Designing a minibinder against PilT

The starting design is a 64-residue minibinder that lays two helices against a largely helical face of PilT from the Microgenomates group. All structures and binding effects here are computed predictions, not measurements.

The target sequence, which may be a single domain of the protein: MIVLDTSTLVRFFTRDDESKARKVKILLESDEELLLIDAVVMELIYTLIRVYGQSKDQILEIFRFLLSRANIQINSELRKAIKVYEEENISITDSLLVIYGQNNKIASFDDKLLKIKGTKGIWK

The starting binder: MQKLKNMLYMKLMMAGWDILDPIIAQIKKDNPGISKKELFKKIEKAQKKIHKVRRVIWKEIEKL

On the binder's first helix, Met13, Met14 and Trp17 cover a patch that includes the target's Phe12 and Phe65, while Asp18 and Asp21 pair with positive side chains. The second helix runs past the target's Asp57, Glu61 and Arg64. Each round alters the parent, meaning the best design so far.

Problem: In round 1, how do tyrosine 9 to tryptophan and leucine 20 to valine together affect the predicted favourability of binding?

Solution: It is essentially unaffected, and the parent stays. On the first helix, Trp9 rests against the target's Arg64 as tyrosine does, and Val20 keeps leucine's contact with the target's Arg15. Both changes preserve the side chain's character and its partner.

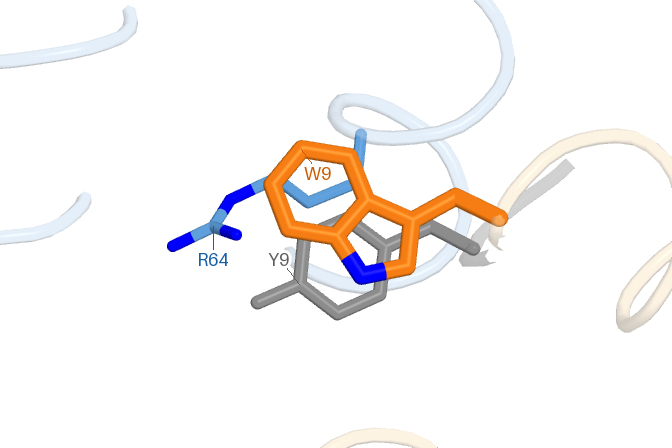
Tyrosine 9 to tryptophan beside the target's Arg64, with the old side chain gray, the new one orange and target residues blue. Here and below, any dashes link polar atoms that lie close in one sampled model; only those that persist from model to model count as bonds in the text.

Problem: In round 2, is the arginine 54 to histidine variant predicted to bind worse than the parent?

Solution: No, they are comparable, so the parent stays. On the second helix, a salt bridge to the target's Glu61 becomes a hydrogen bond to the same residue. A polar link seems sufficient here, even without a full positive charge.

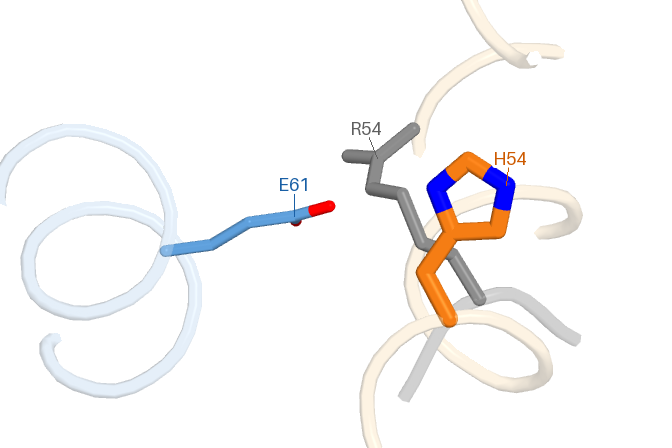
Arginine 54 to histidine, with the target's Glu61.

Problem: For round 3, sort methionine 14 to arginine by predicted effect: stronger binder, weaker binder or no change.

Solution: A much weaker binder in the prediction, and it is dropped. Met14 nestles among the target's Phe12, Lys25 and Phe65, whereas the arginine variant has no reliably modelled placement. A positive charge probably suits neither the oily rings nor the neighbouring lysine.

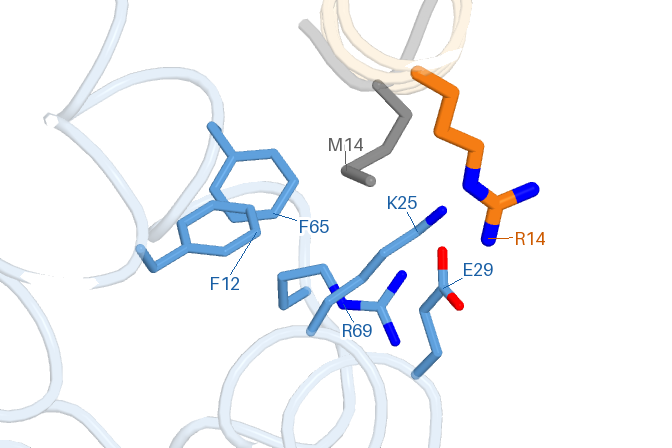
Methionine 14 to arginine, overlaid on the parent's pose near the target's Phe12, Lys25 and Phe65.

Problem: In round 4, what is the verdict on methionine 14 to valine with isoleucine 43 to threonine?

Solution: Unfavourable, with weaker predicted binding, so neither is kept. The shorter Val14 still meets the target's Phe12 and Lys25 but misses Phe65. On the second helix, Ile43 only grazes the target's Arg15, and threonine has no consistent partner. The binder shifts, and its Trp17 loses its hydrogen bonds to the target's Phe12 and Arg15. Lost reach at position 14 is a plausible cause, but the two changes cannot be separated.

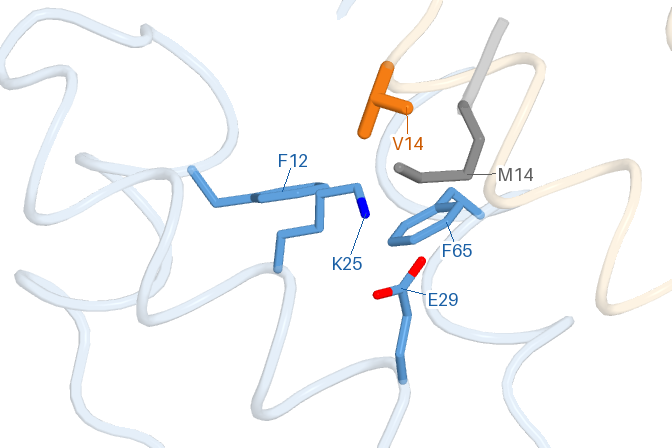
Methionine 14 to valine, with the target's Phe12, Lys25 and Phe65.

Problem: In round 5, what does isoleucine 24 to tyrosine do to the predicted favourability of binding?

Solution: It stays about level, and the parent is retained. Tyr24, on the first helix, keeps isoleucine's contact with the target's Glu18, adds packing on Arg15 and hydrogen-bonds to that arginine's backbone. The binder's Leu20 meanwhile loses touch with the same arginine, which may offset the gain.

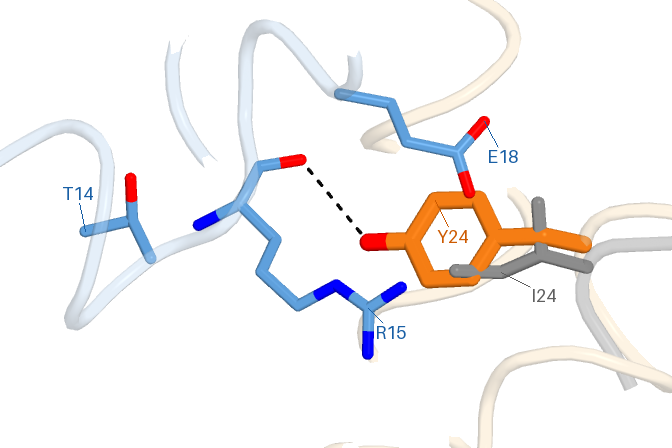
Tyrosine in place of isoleucine 24, near the target's Arg15 and Glu18.

Problem: In round 6, is the isoleucine 24 to glycine variant expected to bind worse than the parent?

Solution: No, the two are predicted to be similar, and the parent stands. Glycine gives up the contact with the target's Glu18, which gains a salt bridge from the binder's Lys28. With both a large ring and no side chain tolerated, position 24 appears to matter little.

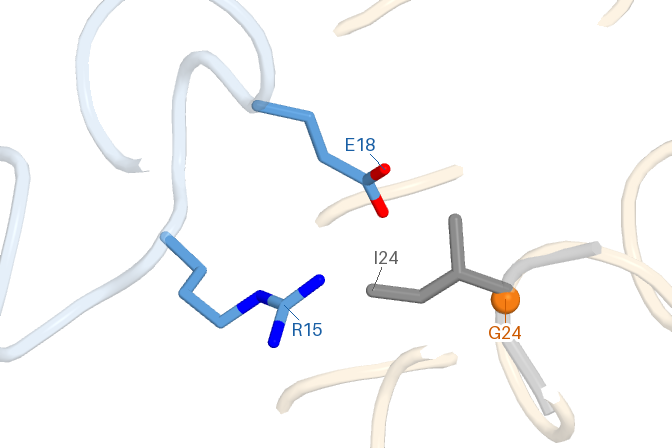
Glycine in place of isoleucine 24, near the target's Arg15 and Glu18.

Problem: In round 7, does tryptophan 17 to glutamate give a stronger binder, a weaker binder or no change in the prediction?

Solution: A weaker predicted binder, which is set aside. Trp17 hydrogen-bonds to the backbone of the target's Phe12 and spreads over Phe12, Arg15, Ala21, Arg22 and Lys25. Glutamate forms a salt bridge with Arg15 but loses the Phe12 hydrogen bond and the packing on Ala21 and Arg22. The charge pair apparently cannot replace the broad ring.

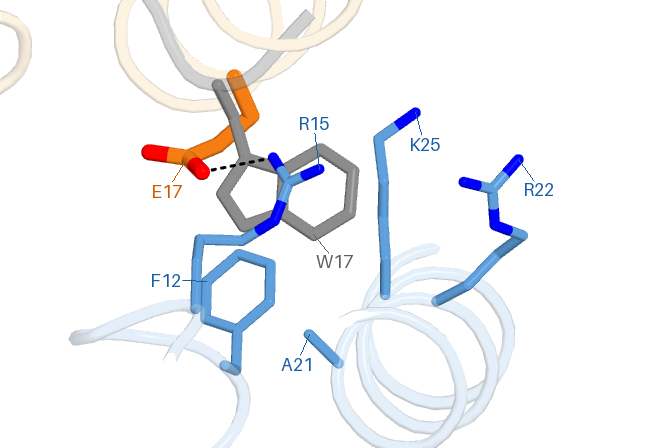
Tryptophan 17 to glutamate among the target's Phe12, Arg15, Ala21, Arg22 and Lys25.

Problem: In round 8, what is the verdict on glutamate 62 to aspartate?

Solution: Favourable: predicted binding improves greatly, and this variant becomes the parent. Both acids, near the end of the second helix, form a salt bridge with the target's Arg64. Elsewhere the binder's Met10 gains contact with the target's Arg69, Met13 with Phe12, and Trp58 with Leu60. The shorter side chain may let the helices settle closer, though the contacts do not fully explain so large a gain.

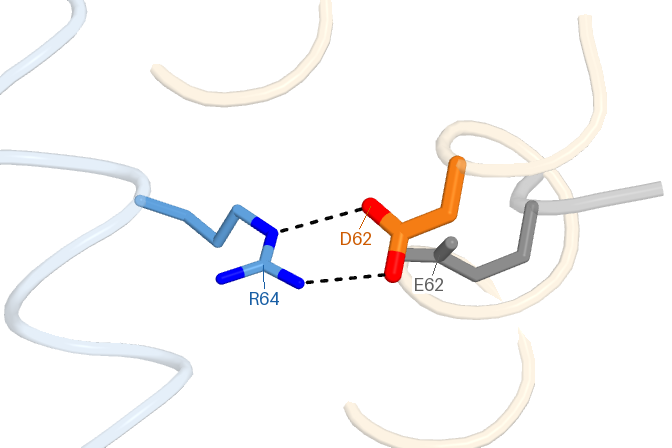
Glutamate 62 to aspartate, with the target's Arg64.

Problem: In round 9, how does tryptophan 58 to lysine affect the predicted favourability of binding?

Solution: It goes down, so the parent keeps Trp58. That second-helix ring lies across the target's Leu60, Glu61 and Arg64. Lysine packs only on Glu61 and brings its positive charge close to Arg64. It probably suffers from giving up surface without finding a salt bridge in return.

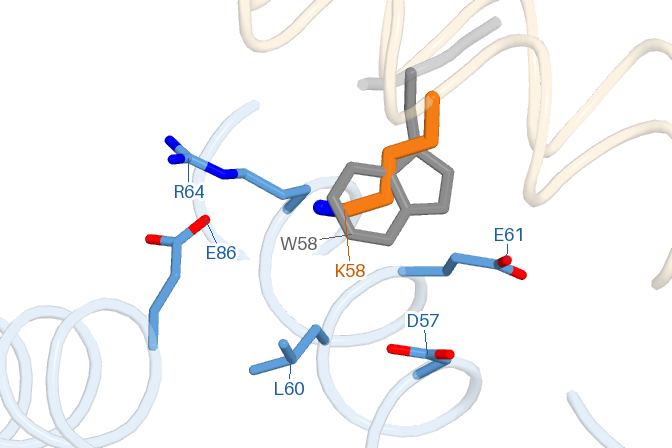
Tryptophan 58 to lysine, with the target's Leu60, Glu61 and Arg64.

Problem: In round 10, is the arginine 54 to lysine variant predicted to bind worse than the parent?

Solution: No, they come out alike, and arginine stays. Lysine reproduces both the packing and the salt bridge with the target's Glu61. As with histidine, another side chain able to bond to this acid seems to serve.

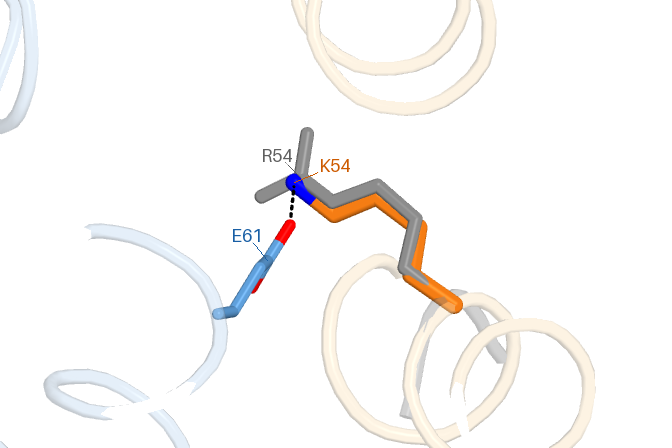
Lysine replacing arginine 54 beside the target's Glu61.

Problem: For round 11, classify tryptophan 17 to methionine by predicted binding: stronger, weaker or unchanged.

Solution: Predicted binding is far weaker, and the change is discarded. Methionine still touches the target's Phe12, Arg15 and Lys25, but it does not reach Ala21 or Arg22 and cannot donate the hydrogen bond to Phe12's backbone. Being hydrophobic is apparently not enough here.

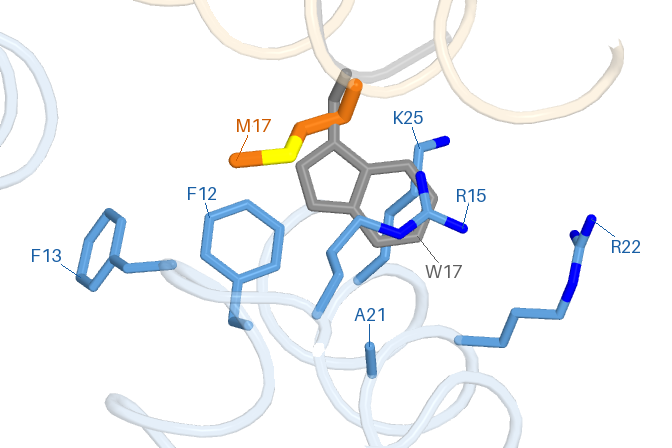
Tryptophan 17 to methionine, with the target's Phe12, Arg15, Ala21, Arg22 and Lys25.

Problem: In round 12, what is the verdict on methionine 10 to tyrosine?

Solution: Favourable, with stronger predicted binding, and Tyr10 joins Asp62 in the new parent. Met10, on the first helix, touches only the target's Arg69, while tyrosine also lies against Phe65. An aromatic ring can pack with both a phenyl ring and arginine's flat charged group, which likely explains the gain.

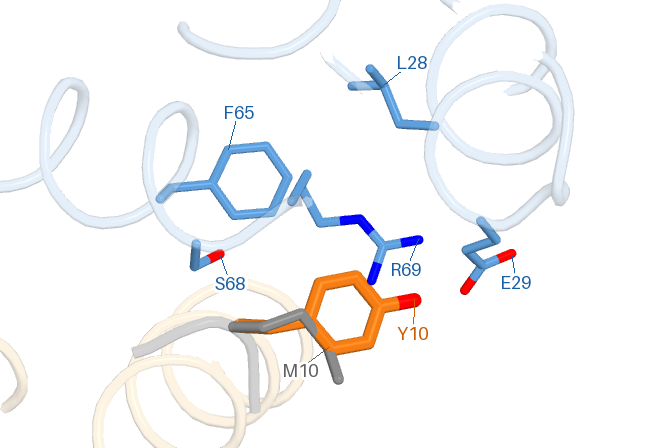
Methionine 10 to tyrosine near the target's Phe65 and Arg69.

Problem: In round 13, how do histidine 51 to tyrosine and tryptophan 58 to arginine together affect the predicted favourability of binding?

Solution: It goes up, and both pass into the new parent. On the second helix, His51 hydrogen-bonds to the target's Glu61; Tyr51 bonds to Asp57 instead and packs on Gln58 and Glu61. Arg58 gives up tryptophan's contacts with the target's Leu60 and Arg64 but forms a salt bridge with Asp57, which lysine does not manage at this position. Better pairing with that acid may be the reason, though neither change can be credited alone.

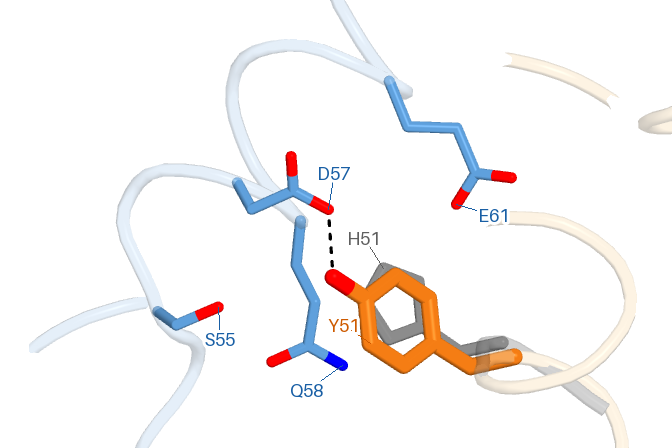
Histidine 51 to tyrosine, with the target's Asp57, Gln58 and Glu61.

Problem: In round 14, is the tyrosine 10 to lysine variant expected to bind worse than the parent?

Solution: Yes, it is predicted to be worse, so Tyr10 stays. Lysine loses the contact with the target's Phe65 and sets a positive charge beside Arg69. Both effects fit the idea that this spot prefers an uncharged ring.

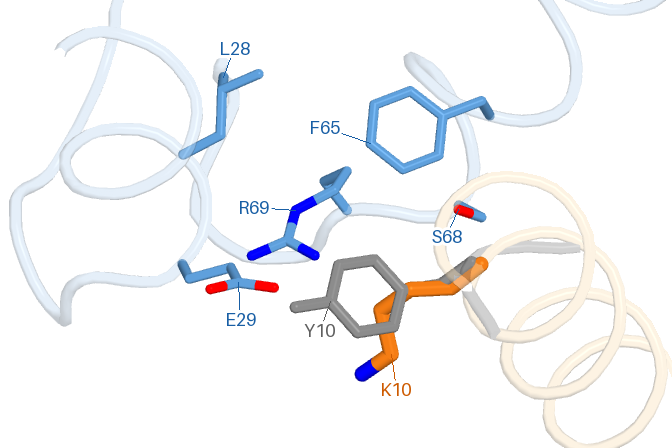
Tyrosine 10 to lysine near the target's Phe65 and Arg69.

Problem: For round 15, sort tryptophan 17 to arginine by predicted effect: stronger binder, weaker binder or no change.

Solution: A much weaker predicted binder, and it is not kept. Arginine still lies against the target's Phe12 and Lys25, but loses the Phe12 hydrogen bond and the packing on Arg15, Ala21 and Arg22. Its charge may be unwelcome among these basic residues. Glutamate, methionine and arginine all miss that hydrogen bond, Ala21 and Arg22, suggesting that tryptophan's shape and ring NH are what count.

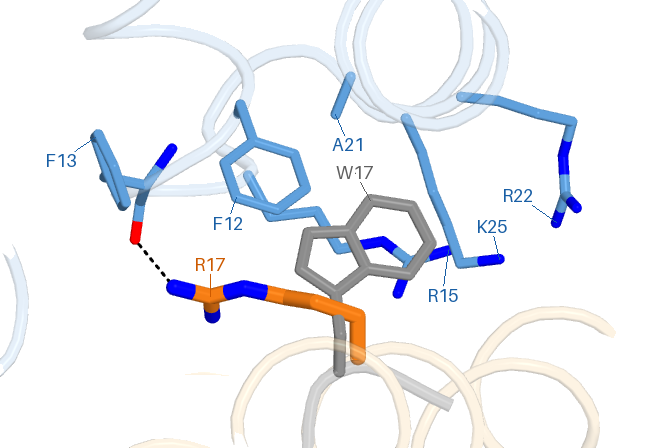
Arginine replacing tryptophan 17 among the target's Phe12, Arg15, Ala21, Arg22 and Lys25.

Problem: In round 16, what is the verdict on aspartate 18 to glutamate?

Solution: Neutral: predicted binding is about unchanged, and the parent stays. The longer acid on the first helix keeps the salt bridge to the target's Lys25 and adds packing there, but also approaches the target's negative Glu29. The two effects may cancel.

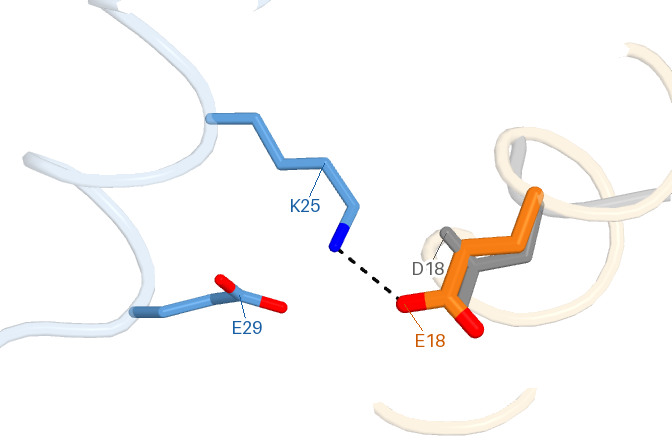
Aspartate 18 to glutamate, with the target's Lys25 and Glu29.

Problem: In round 17, what do methionine 14 to histidine and arginine 55 to phenylalanine together do to the predicted favourability of binding?

Solution: It falls sharply, and both are dropped. His14 still meets the target's Phe12 and Phe65, touches Glu29 and hydrogen-bonds to Lys25, but puts a polar ring on an oily patch. On the second helix, Phe55 keeps arginine's packing on the target's Asp57 without the salt bridge. Either change could be responsible.

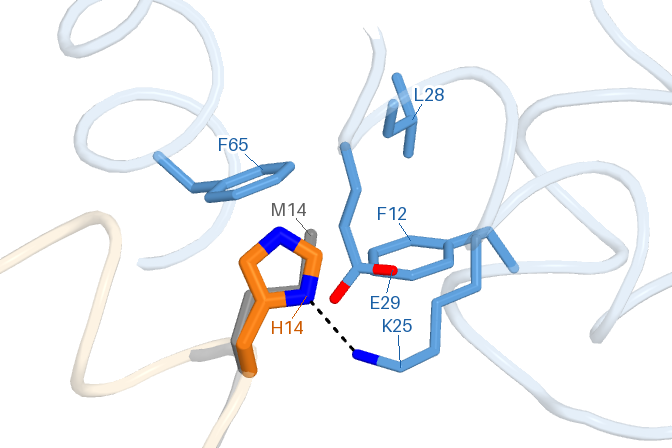
Methionine 14 to histidine, with the target's Phe12, Lys25, Glu29 and Phe65.

Problem: In round 18, is the arginine 54 to tyrosine variant predicted to bind worse than the parent?

Solution: Yes, far worse in the prediction, so Arg54 stays. The salt bridge to the target's Glu61 disappears, and tyrosine hardly reaches that residue. Histidine and lysine each keep a bond to Glu61 and are tolerated in earlier parents, so losing that link is the likely cost.

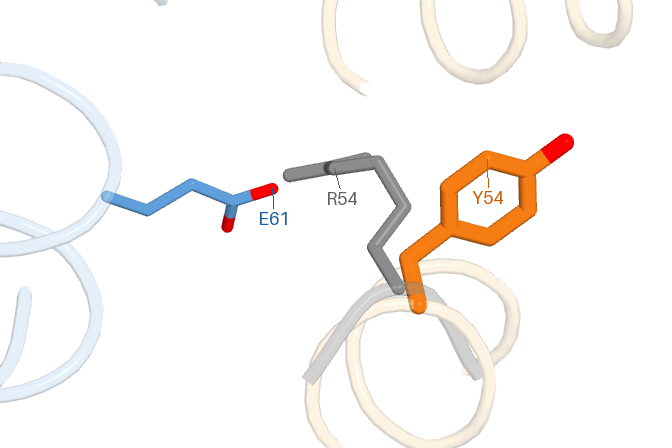
Tyrosine replacing arginine 54 beside the target's Glu61.

Problem: In round 19, do aspartate 21 to tyrosine and tyrosine 51 to leucine together make predicted binding stronger, weaker or unchanged?

Solution: Predicted binding is much weaker, and the parent stands. The binder's Asp21 forms salt bridges with the target's Arg15 and Arg22, and its Tyr51 hydrogen-bonds to the target's Asp57. The variant lacks both that charge and that hydroxyl, and no dependable arrangement of the complex emerges. Losing a polar anchor on each helix could explain this, but their shares are unknown.

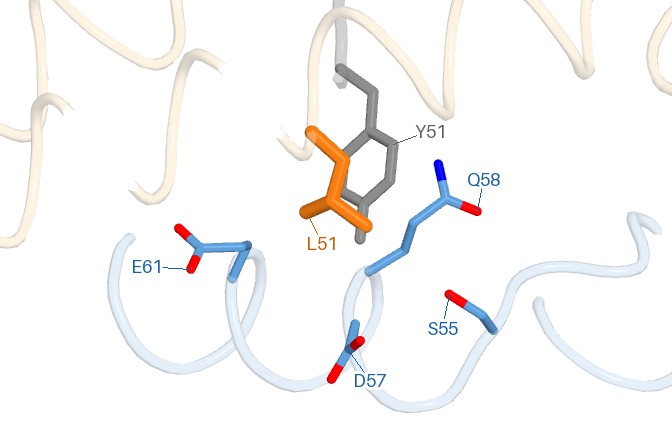
Tyrosine 51 to leucine, with the target's Asp57, Gln58 and Glu61.

The best design overall comes from round 13 and carries Tyr10, Tyr51, Arg58 and Asp62. Its interface is modelled with confidence, and it is predicted to bind far better than the starting design.

Its sequence: MQKLKNMLYYKLMMAGWDILDPIIAQIKKDNPGISKKELFKKIEKAQKKIYKVRRVIRKEIDKL

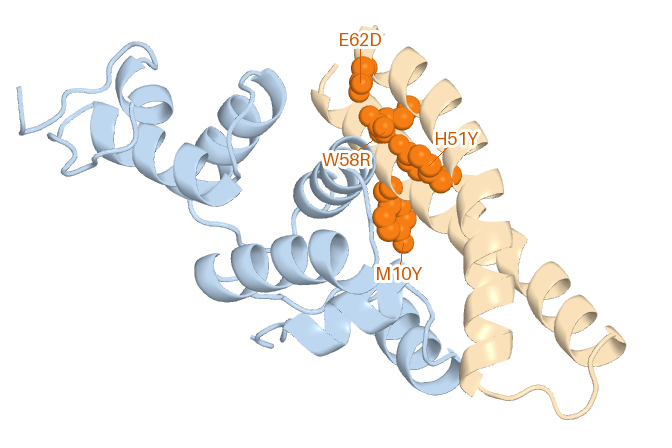
The whole final complex, with the target pale blue, the binder pale orange and the side chains that differ from the start as orange spheres.

Against this target, the predictions favour a first helix that covers the target's Phe12 and Phe65 with large, uncharged side chains. Binder position 17 wants tryptophan, for its broad packing and its hydrogen bond to the target's backbone. Position 14 does best with methionine, and position 10 with tyrosine reaching the target's Phe65 and Arg69. Acids at binder positions 18 and 21 complement the target's Lys25, Arg15 and Arg22, although Asp21 is never changed alone.

On the second helix, the predictions favour charge matching and hydrogen bonds. Position 54 needs a side chain that bonds to the target's Glu61. The binder's Tyr51 and Arg58, favoured as a pair, join its Arg55 and Lys59 around the target's Asp57, and aspartate is preferred to glutamate at position 62, opposite the target's Arg64.

The changes to avoid, by these predictions, are positive charges at binder positions 10 and 14, replacing Trp17, lysine at 58 and tyrosine at 54. Position 24 is forgiving, and positions 9 and 20 accept the conservative pair of changes tried.